Scientist: The target is a CHRD domain-containing protein from Alteromonadaceae, possibly just one domain of it: MRKHYLLLLSALLTTPLVINQAMAHGNTEPVHGGVVKIVGEYSFEMKAQGKEVSVWVFYDGEPLNASDLQLRLKVKGKGRKEVVTIPAREANEFTGPLDLAGIEQVLAMLTLEDGVSKIVGKYKL

The starting nanobody, numbered sequentially along its chain, is: QVQLQESGGGVVGPGGSLRLACAFSGRSFEQLTFAWFRQTPGEERDFVAAIHYRGRLTSYGDFVEGRFTITRDNAKNTVNLQMNFLKPEDTADYYCAALHRGGKIGEWAYWGQGTQVTVSS

Predicted complex (target, then binder):
Amino acid sequence: MRKHYLLLLSALLTTPLVINQAMAHGNTEPVHGGVVKIVGEYSFEMKAQGKEVSVWVFYDGEPLNASDLQLRLKVKGKGRKEVVTIPAREANEFTGPLDLAGIEQVLAMLTLEDGVSKIVGKYKL
Amino acid sequence: QVQLQESGGGVVGPGGSLRLACAFSGRSFEQLTFAWFRQTPGEERDFVAAIHYRGRLTSYGDFVEGRFTITRDNAKNTVNLQMNFLKPEDTADYYCAALHRGGKIGEWAYWGQGTQVTVSS
Repeated sequence: MRKHYLLLLSALLTTPLVINQAMAHGNTEPVHGGVVKIVGEYSFEMKAQGKEVSVWVFYDGEPLNASDLQLRLKVKGKGRKEVVTIPAREANEFTGPLDLAGIEQVLAMLTLEDGVSKIVGKYKL
Repeated sequence: QVQLQESGGGVVGPGGSLRLACAFSGRSFEQLTFAWFRQTPGEERDFVAAIHYRGRLTSYGDFVEGRFTITRDNAKNTVNLQMNFLKPEDTADYYCAALHRGGKIGEWAYWGQGTQVTVSS
């Protein structure tokens, strides 16, 4: 009984990656090494680096113009609860100071050009 | 030349319904976000509803409480506000407004002349 199909269990490890990609809506894959959230035809990609956070925004996989929009992040965790406006940068990028240490949840709240329509992506950290 | 013309206002009893229409004349209706605002004399305009040019995203002021529905008809270049379960507090002048994509955030560029809605018991 030296059947050693324990090595065959490695095939089960490949299916989660396919499932994760299939669960993402639209034409968005991470292009900046961040985490993508899809909300209807909109998507966010968020990446934290040190005490700075970056978010890229898309409509149906195409970059939006961040200078026409407003992004606020609501963070929650370990007694912290705050809302921070993240400055628009070039193209579809928002980047600004925010330390996510100890944060358990981020709501990315994108206000559209009309100043009243909002798209909200939820990240659990 | 962009122009907005509201219609469908009038007098109705409490609990009644009205349907406002906003006729747009100009180019590129499908690239505009539209909104309804309302105003009572001496007060600032209140946001009622918006319908975004991308997809069918809609937004409503808190006081709407599910009673109003904004829609757009790109074939007829019209925006409509279905108003149900009207209350005396809904009495106001109702204005249609429009914003081009890529405009300054929250700066509504085009306004109609308004249509009066009166809800009286």

Colleague: The structures and effects on binding all come from prediction, so they are presumably sensible estimates, but none is a measurement.

Scientist: What does A50V+L99R do?

Colleague: That design is predicted to bind worse. In the starting nanobody, Ala50 in CDR2 only grazes the target's Asp114 and Val116, while Leu99 in CDR3 rests against its Glu113 and Asp114. With valine and arginine in their places, there is no reliable bound arrangement. Arginine might seem a natural partner for acidic residues, but the pair brings no benefit, and either change could be responsible.

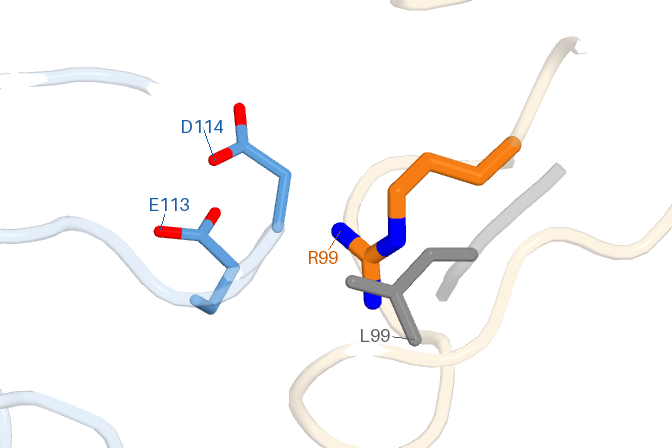
L99R beside target Glu113 and Asp114, with the old side chain in gray, the new one in orange and target residues in blue. Each close-up shows one of several predicted models, with close polar atoms joined by dashes; the text counts only contacts that most of the models share.

Scientist: And the opposite charge, L99E?

Colleague: Predicted binding is worse here too. Leucine's contacts with target Glu113 and Asp114 give way to an uncertain placement of the nanobody. A likely reason is that glutamate brings negative charge up to an already acidic loop while removing hydrophobic surface.

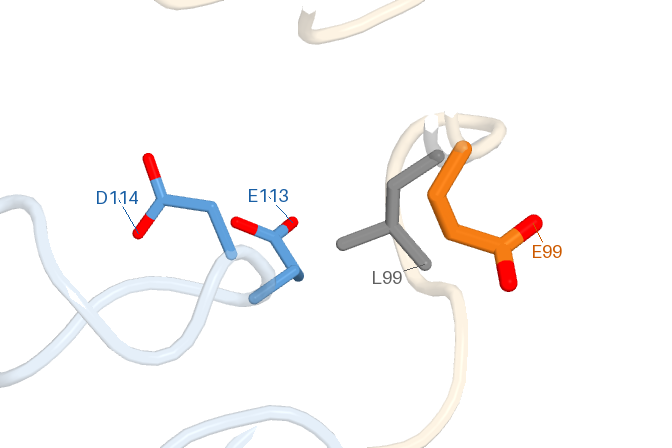
L99E laid onto the earlier design's pose, with target Glu113 and Asp114.

Scientist: How about L57M+S59L, both in CDR2?

Colleague: The pair is predicted to bind worse, so the starting design remains the running best. The binder's Leu57 lies against target Ile119, and its Ser59 donates or accepts a hydrogen bond at target Ser117. The variant has no dependable pose. Leucine cannot make that side-chain bond, and methionine is more flexible than the leucine it replaces, but their effects can't be separated.

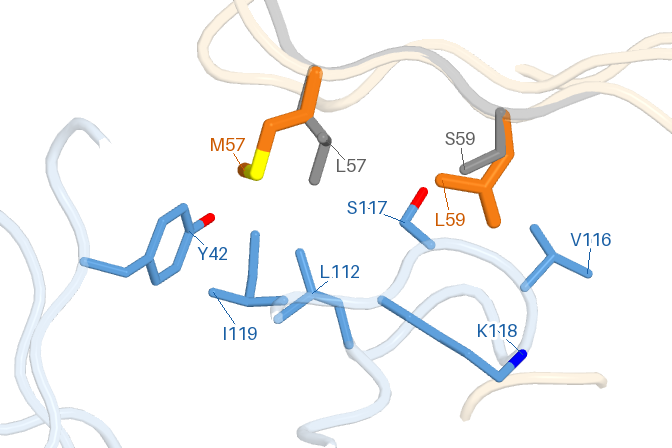
L57M+S59L laid onto the earlier design's pose, with target residues including Tyr42, Ser117 and Ile119.

Scientist: What happens with R56H?

Colleague: It is predicted to bind better and becomes the running best. Neither arginine nor histidine at this CDR2 position keeps a steady contact with the target, and the hydrogen bond from binder Tyr53 to target Glu113 disappears. The contacts don't explain the gain.

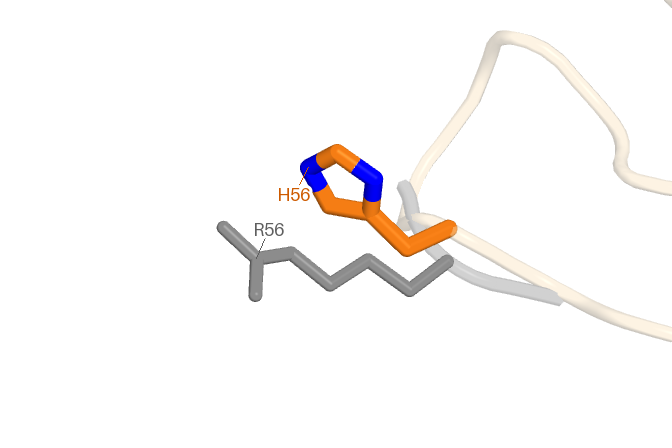
R56H, with no target residue close enough to be drawn.

Scientist: With His56 in place, what does S59I do?

Colleague: The prediction is for far worse binding. Serine's hydrogen bond to target Ser117 is no longer possible, and the nanobody finds no convincing position. Isoleucine is larger and has no hydroxyl, so crowding, the loss of a polar partner, or both could be at work.

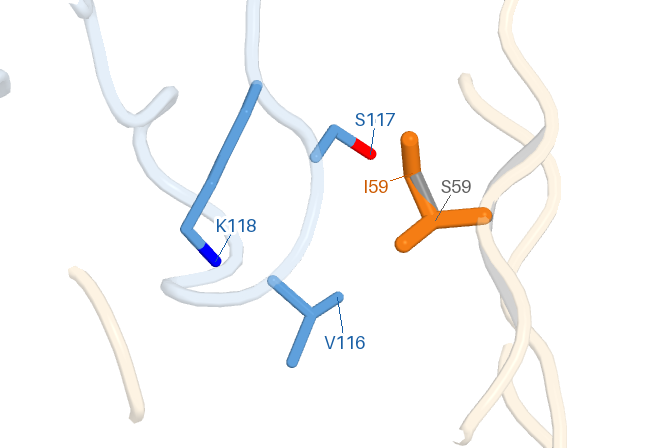
S59I laid onto the earlier design's pose, with target Val116, Ser117 and Lys118.

Scientist: What about L57I+L99K?

Colleague: Together they are predicted to bind far worse. In the running best, Leu57 touches target Ser117 and Ile119, and Leu99 touches Glu113 and Asp114. No trustworthy pose remains after the swap. Isoleucine moves a branch closer to the backbone, which may spoil the fit. Lysine is another charged residue at 99 in a poorer design, although it isn't isolated here.

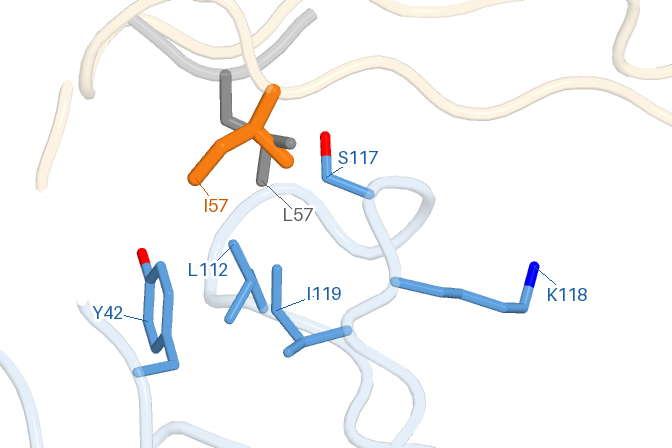
L57I with target residues including Tyr42, Ser117 and Ile119.

Scientist: How does S59Y fare?

Colleague: Worse binding is predicted. Where serine hydrogen-bonds to target Ser117, tyrosine leaves the binding arrangement unresolved. It does have a hydroxyl, but at the far end of a bulky ring, probably too far out to serve the same purpose.

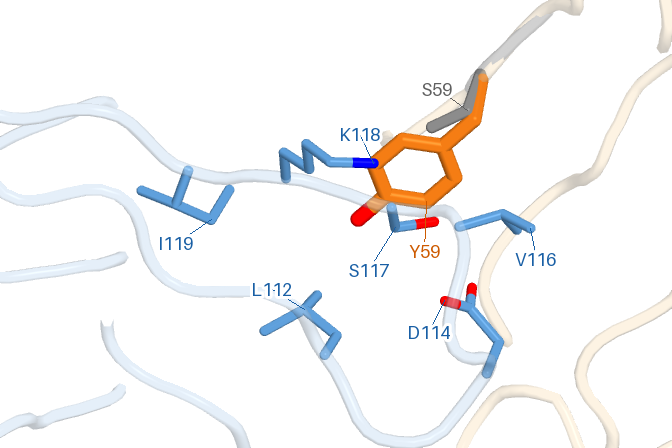
S59Y laid onto the earlier design's pose, with the target's Val116 to Ile119 among the residues drawn.

Scientist: And S59T?

Colleague: That one is predicted to bind about the same, and the running best keeps serine. Threonine trades the hydrogen bond to target Ser117 for packing against Val116. So that particular bond seems dispensable, and being small and polar may be what matters at this position.

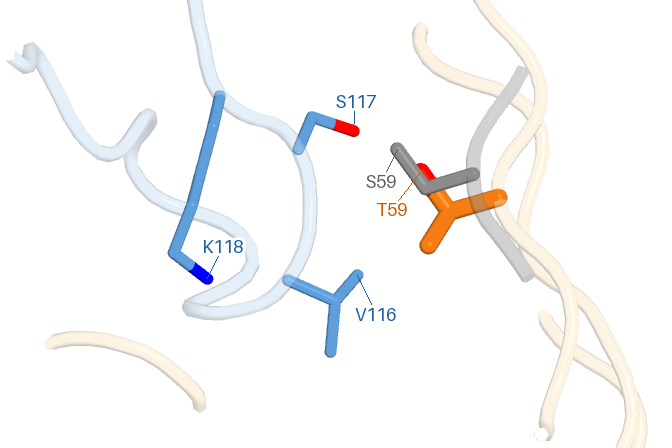
S59T with target Val116, Ser117 and Lys118.

Scientist: What does G55S do, earlier in the same loop?

Colleague: Predicted binding is essentially unchanged, and serine isn't carried forward. Gly55 has no steady target contact at this stage. Serine hydrogen-bonds to the target's Tyr42 and nestles against both that ring and the target's Tyr59, but binder Leu57 loses touch with Ile119. The gain and loss may cancel, which is a reason to look beyond the changed residue.

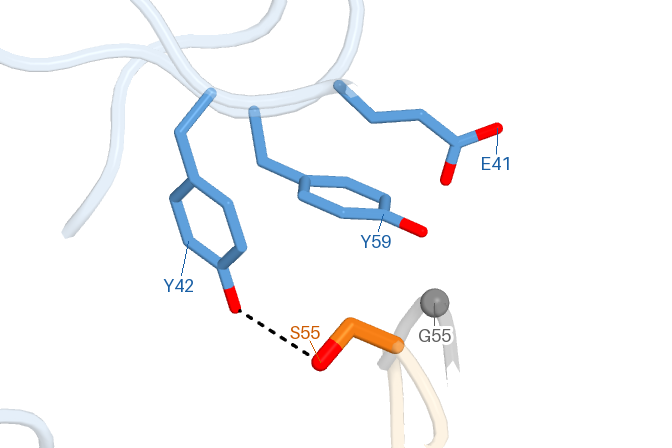
G55S with target Glu41, Tyr42 and Tyr59.

Scientist: What comes of L99F+R101K in CDR3?

Colleague: This design is predicted to bind better, and both changes join His56 in the running best. Phenylalanine covers target Glu113 and Asp114, as leucine does. Arg101 only brushes Glu113, and lysine has no lasting contact.

The rest of the interface shifts too. Binder His52 now meets target Ser117, Tyr53 regains its hydrogen bond to Glu113, and Ser59 switches its bond from Ser117 to the backbone of Lys118. Meanwhile binder Leu57 leaves Ser117, and Ile105 leaves target Leu69. A broad, uncharged ring may fit the acidic loop well, but neither change can take the credit alone.

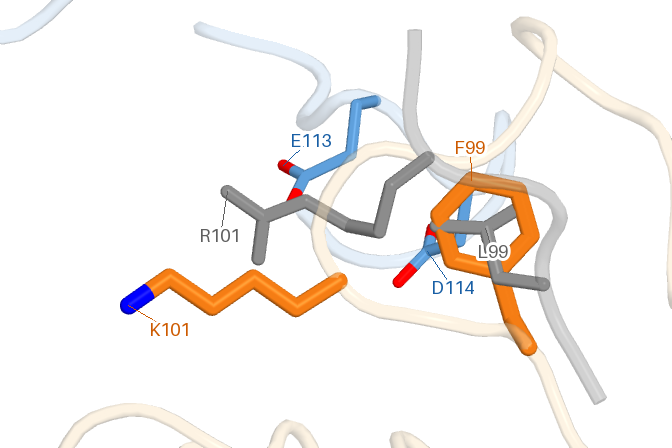
L99F+R101K with target Glu113 and Asp114.

Scientist: Moving to CDR1, what about T33L?

Colleague: It is predicted to bind far worse. The binder's Thr33 sits against target Asp114, whereas with leucine the complex has no well-defined arrangement. A longer, purely hydrophobic side chain may crowd the aspartate or shield its charge without offering a polar partner.

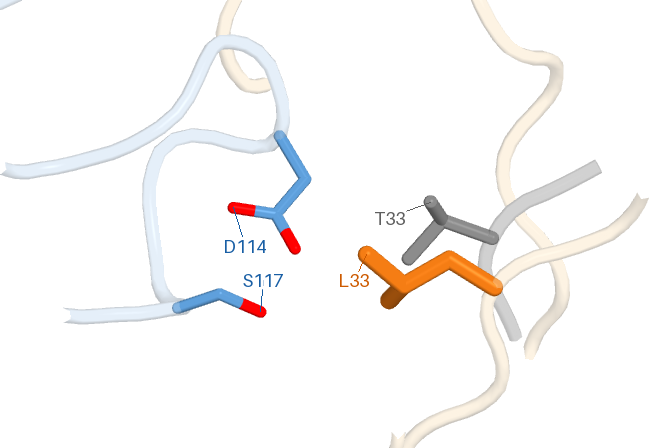
T33L with target Asp114 and Ser117.

Scientist: What is the effect of Y53R in CDR2?

Colleague: Binding is predicted to stay about level, so Tyr53 stays. Tyrosine both hydrogen-bonds to target Glu113 and lies against it. Arginine forms a salt bridge with that glutamate instead, and binder His52 gains a hydrogen bond to target Tyr42. Pairing charges means giving up some of their contact with water, which may be why the salt bridge brings no net advantage.

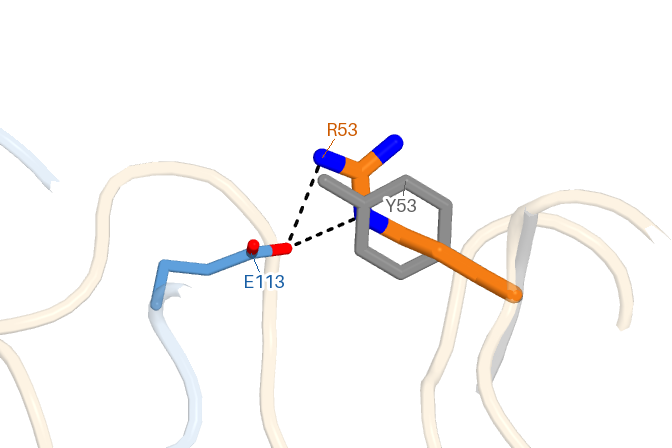
Y53R with target Glu113.

Scientist: And its neighbor, with R54I?

Colleague: That design is predicted to bind worse. Arg54 stretches along the target's Tyr59 and Leu64. Isoleucine keeps the Tyr59 contact but meets Tyr42 in place of Leu64. A hydrogen bond that the running best now makes from the backbone of Gly55 to target Tyr59 is also lost. A short, branched side chain may hold this turn less favorably than the long arginine does.

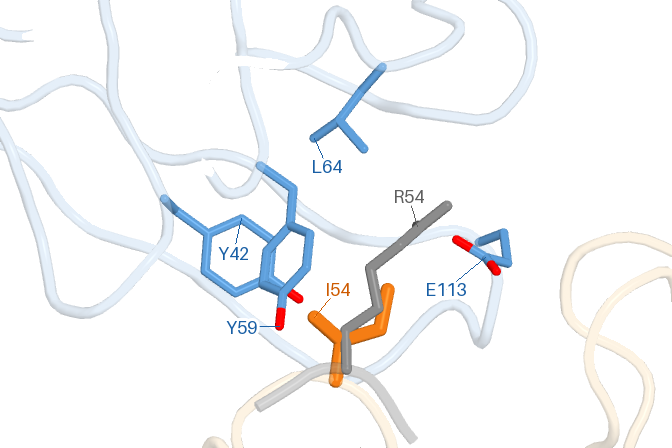
R54I with target Tyr42, Tyr59, Leu64 and Glu113.

Scientist: Back at the binder's position 59, what does S59W do?

Colleague: Far worse binding is the prediction. Serine now hydrogen-bonds to the backbone of target Lys118, and tryptophan yields no credible pose. Together with the isoleucine, tyrosine and threonine results, this suggests there is little spare room beside that stretch of the target.

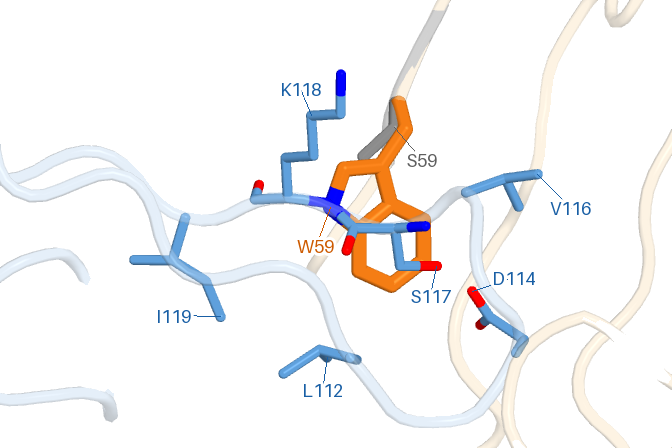
S59W laid onto the earlier design's pose, with target residues including Val116, Ser117 and Lys118.

Scientist: How about W108L in CDR3?

Colleague: It is predicted to bind far worse. Trp108 presses against target Asp114 and Val116 and hydrogen-bonds to the backbone of Asp114. With leucine, the nanobody's placement becomes unreliable. Leucine is hydrophobic but has neither the broad ring nor its NH donor, and this site probably uses that combination.

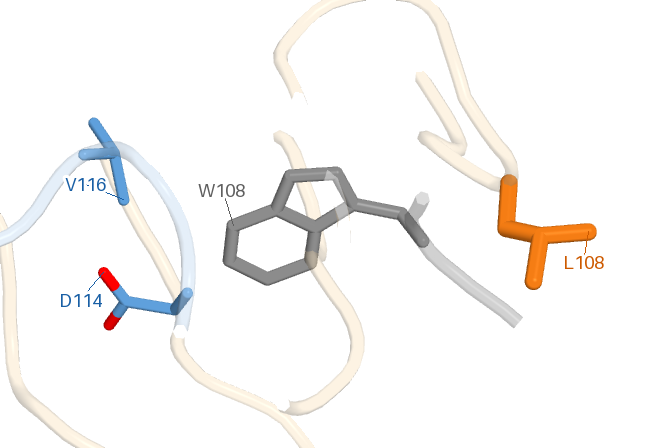
W108L with target Asp114 and Val116.

Scientist: What does L32F do in CDR1?

Colleague: Better binding is predicted, and Phe32 joins the running best. Neither leucine nor phenylalanine touches the target consistently. Elsewhere, binder His52 loses its contact with target Ser117, and Tyr53 again loses its hydrogen bond to Glu113. The ring might help support the binder's own loops, but the contacts don't account for the improvement.

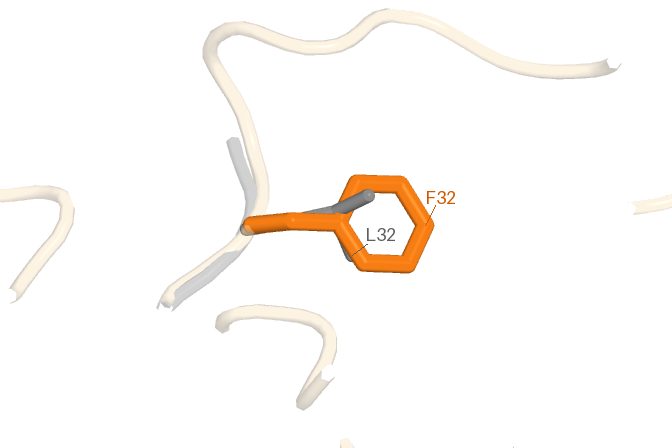
L32F, with no target residue near enough to be drawn.

Scientist: What happens with F99G?

Colleague: The design is predicted to bind far worse. Phenylalanine's packing on target Glu113 and Asp114 vanishes, and glycine makes no steady contact. Binder Thr33 picks up contact with Asp114, and His52 and Ile105 with Glu113, while the Gly55 backbone bond to target Tyr59 is lost. Those new contacts don't compensate, which suggests that position 99 needs a substantial side chain to fill the space.

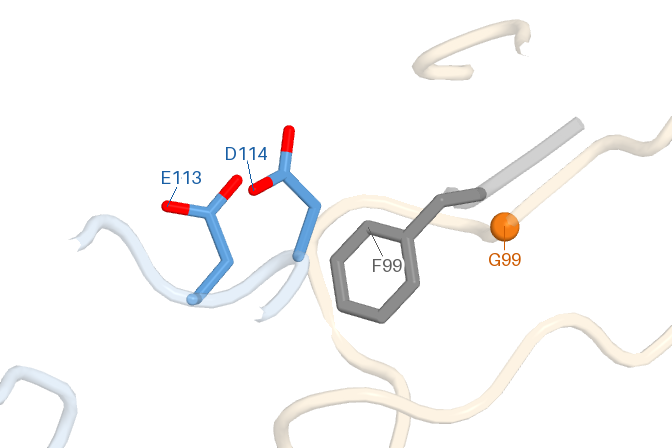
F99G with target Glu113 and Asp114.

Scientist: And R54V+G106N, in CDR2 and CDR3?

Colleague: That pair is predicted to bind far worse. Valine still touches target Tyr59, as Arg54 does. Asparagine keeps the backbone-to-backbone hydrogen bond that Gly106 makes with target Glu113, and adds contact with Gly115. However, binder His52 loses its hydrogen bond to Glu113, and Gly55 loses its bond to Tyr59. The latter echoes R54I, but asparagine might also strain a turn suited to glycine, so the cause stays open.

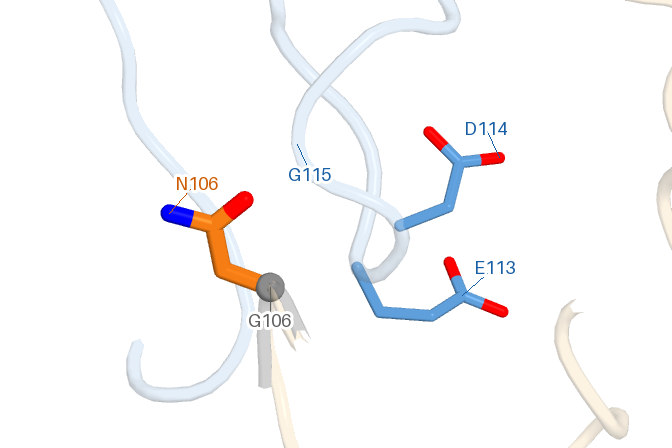
G106N with target Glu113, Asp114 and Gly115.

Scientist: Which design is best overall?

Colleague: The one with L32F+R56H+L99F+R101K. It is predicted to bind far better than the start, with a confidently modelled interface. Its sequence is: QVQLQESGGGVVGPGGSLRLACAFSGRSFEQFTFAWFRQTPGEERDFVAAIHYRGHLTSYGDFVEGRFTITRDNAKNTVNLQMNFLKPEDTADYYCAAFHKGGKIGEWAYWGQGTQVTVSS

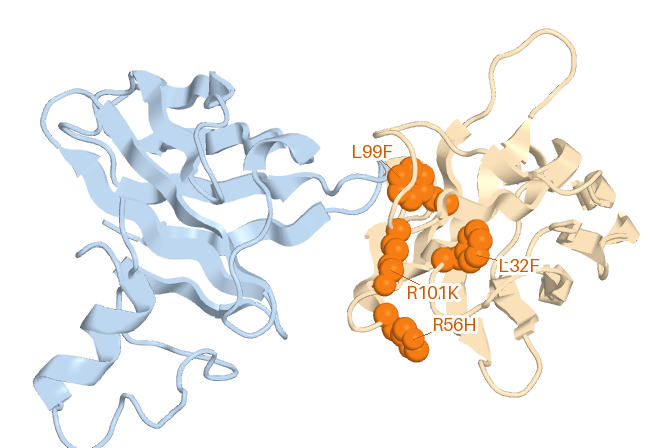
The whole final complex, with the target in pale blue, the binder in pale orange and the side chains that differ from the start as orange spheres.

Scientist: So what does this target want from a binder?

Colleague: The predictions favor a close fit around the target's Leu112 to Ile119. In CDR3, that means a large, uncharged side chain at 99, such as phenylalanine, over Glu113 and Asp114, and tryptophan at 108 against Asp114 and Val116. The Gly106 backbone bonds to Glu113, and Ile105 touches target Asp68. The framework's Phe47 also covers Val116.

In CDR2, His52 packs against target Leu112 and hydrogen-bonds to Glu113, while Leu57 supplies hydrophobic contact with Tyr42 and Ile119. The long Arg54 and the Gly55 backbone engage target Tyr59. Binder position 59 does best small and polar, as serine or threonine, beside target Ser117 and Lys118. Phe32 and His56 are favored without steady target contact, for reasons that remain unclear.

The predictions argue against glycine or glutamate at 99, and designs with a positive charge there also fare poorly, though only in paired changes. They also disfavor bulk at the binder's 59, leucine at 33 or 108, and short, branched side chains at 54. An added hydrogen bond or salt bridge is not enough by itself to improve predicted binding.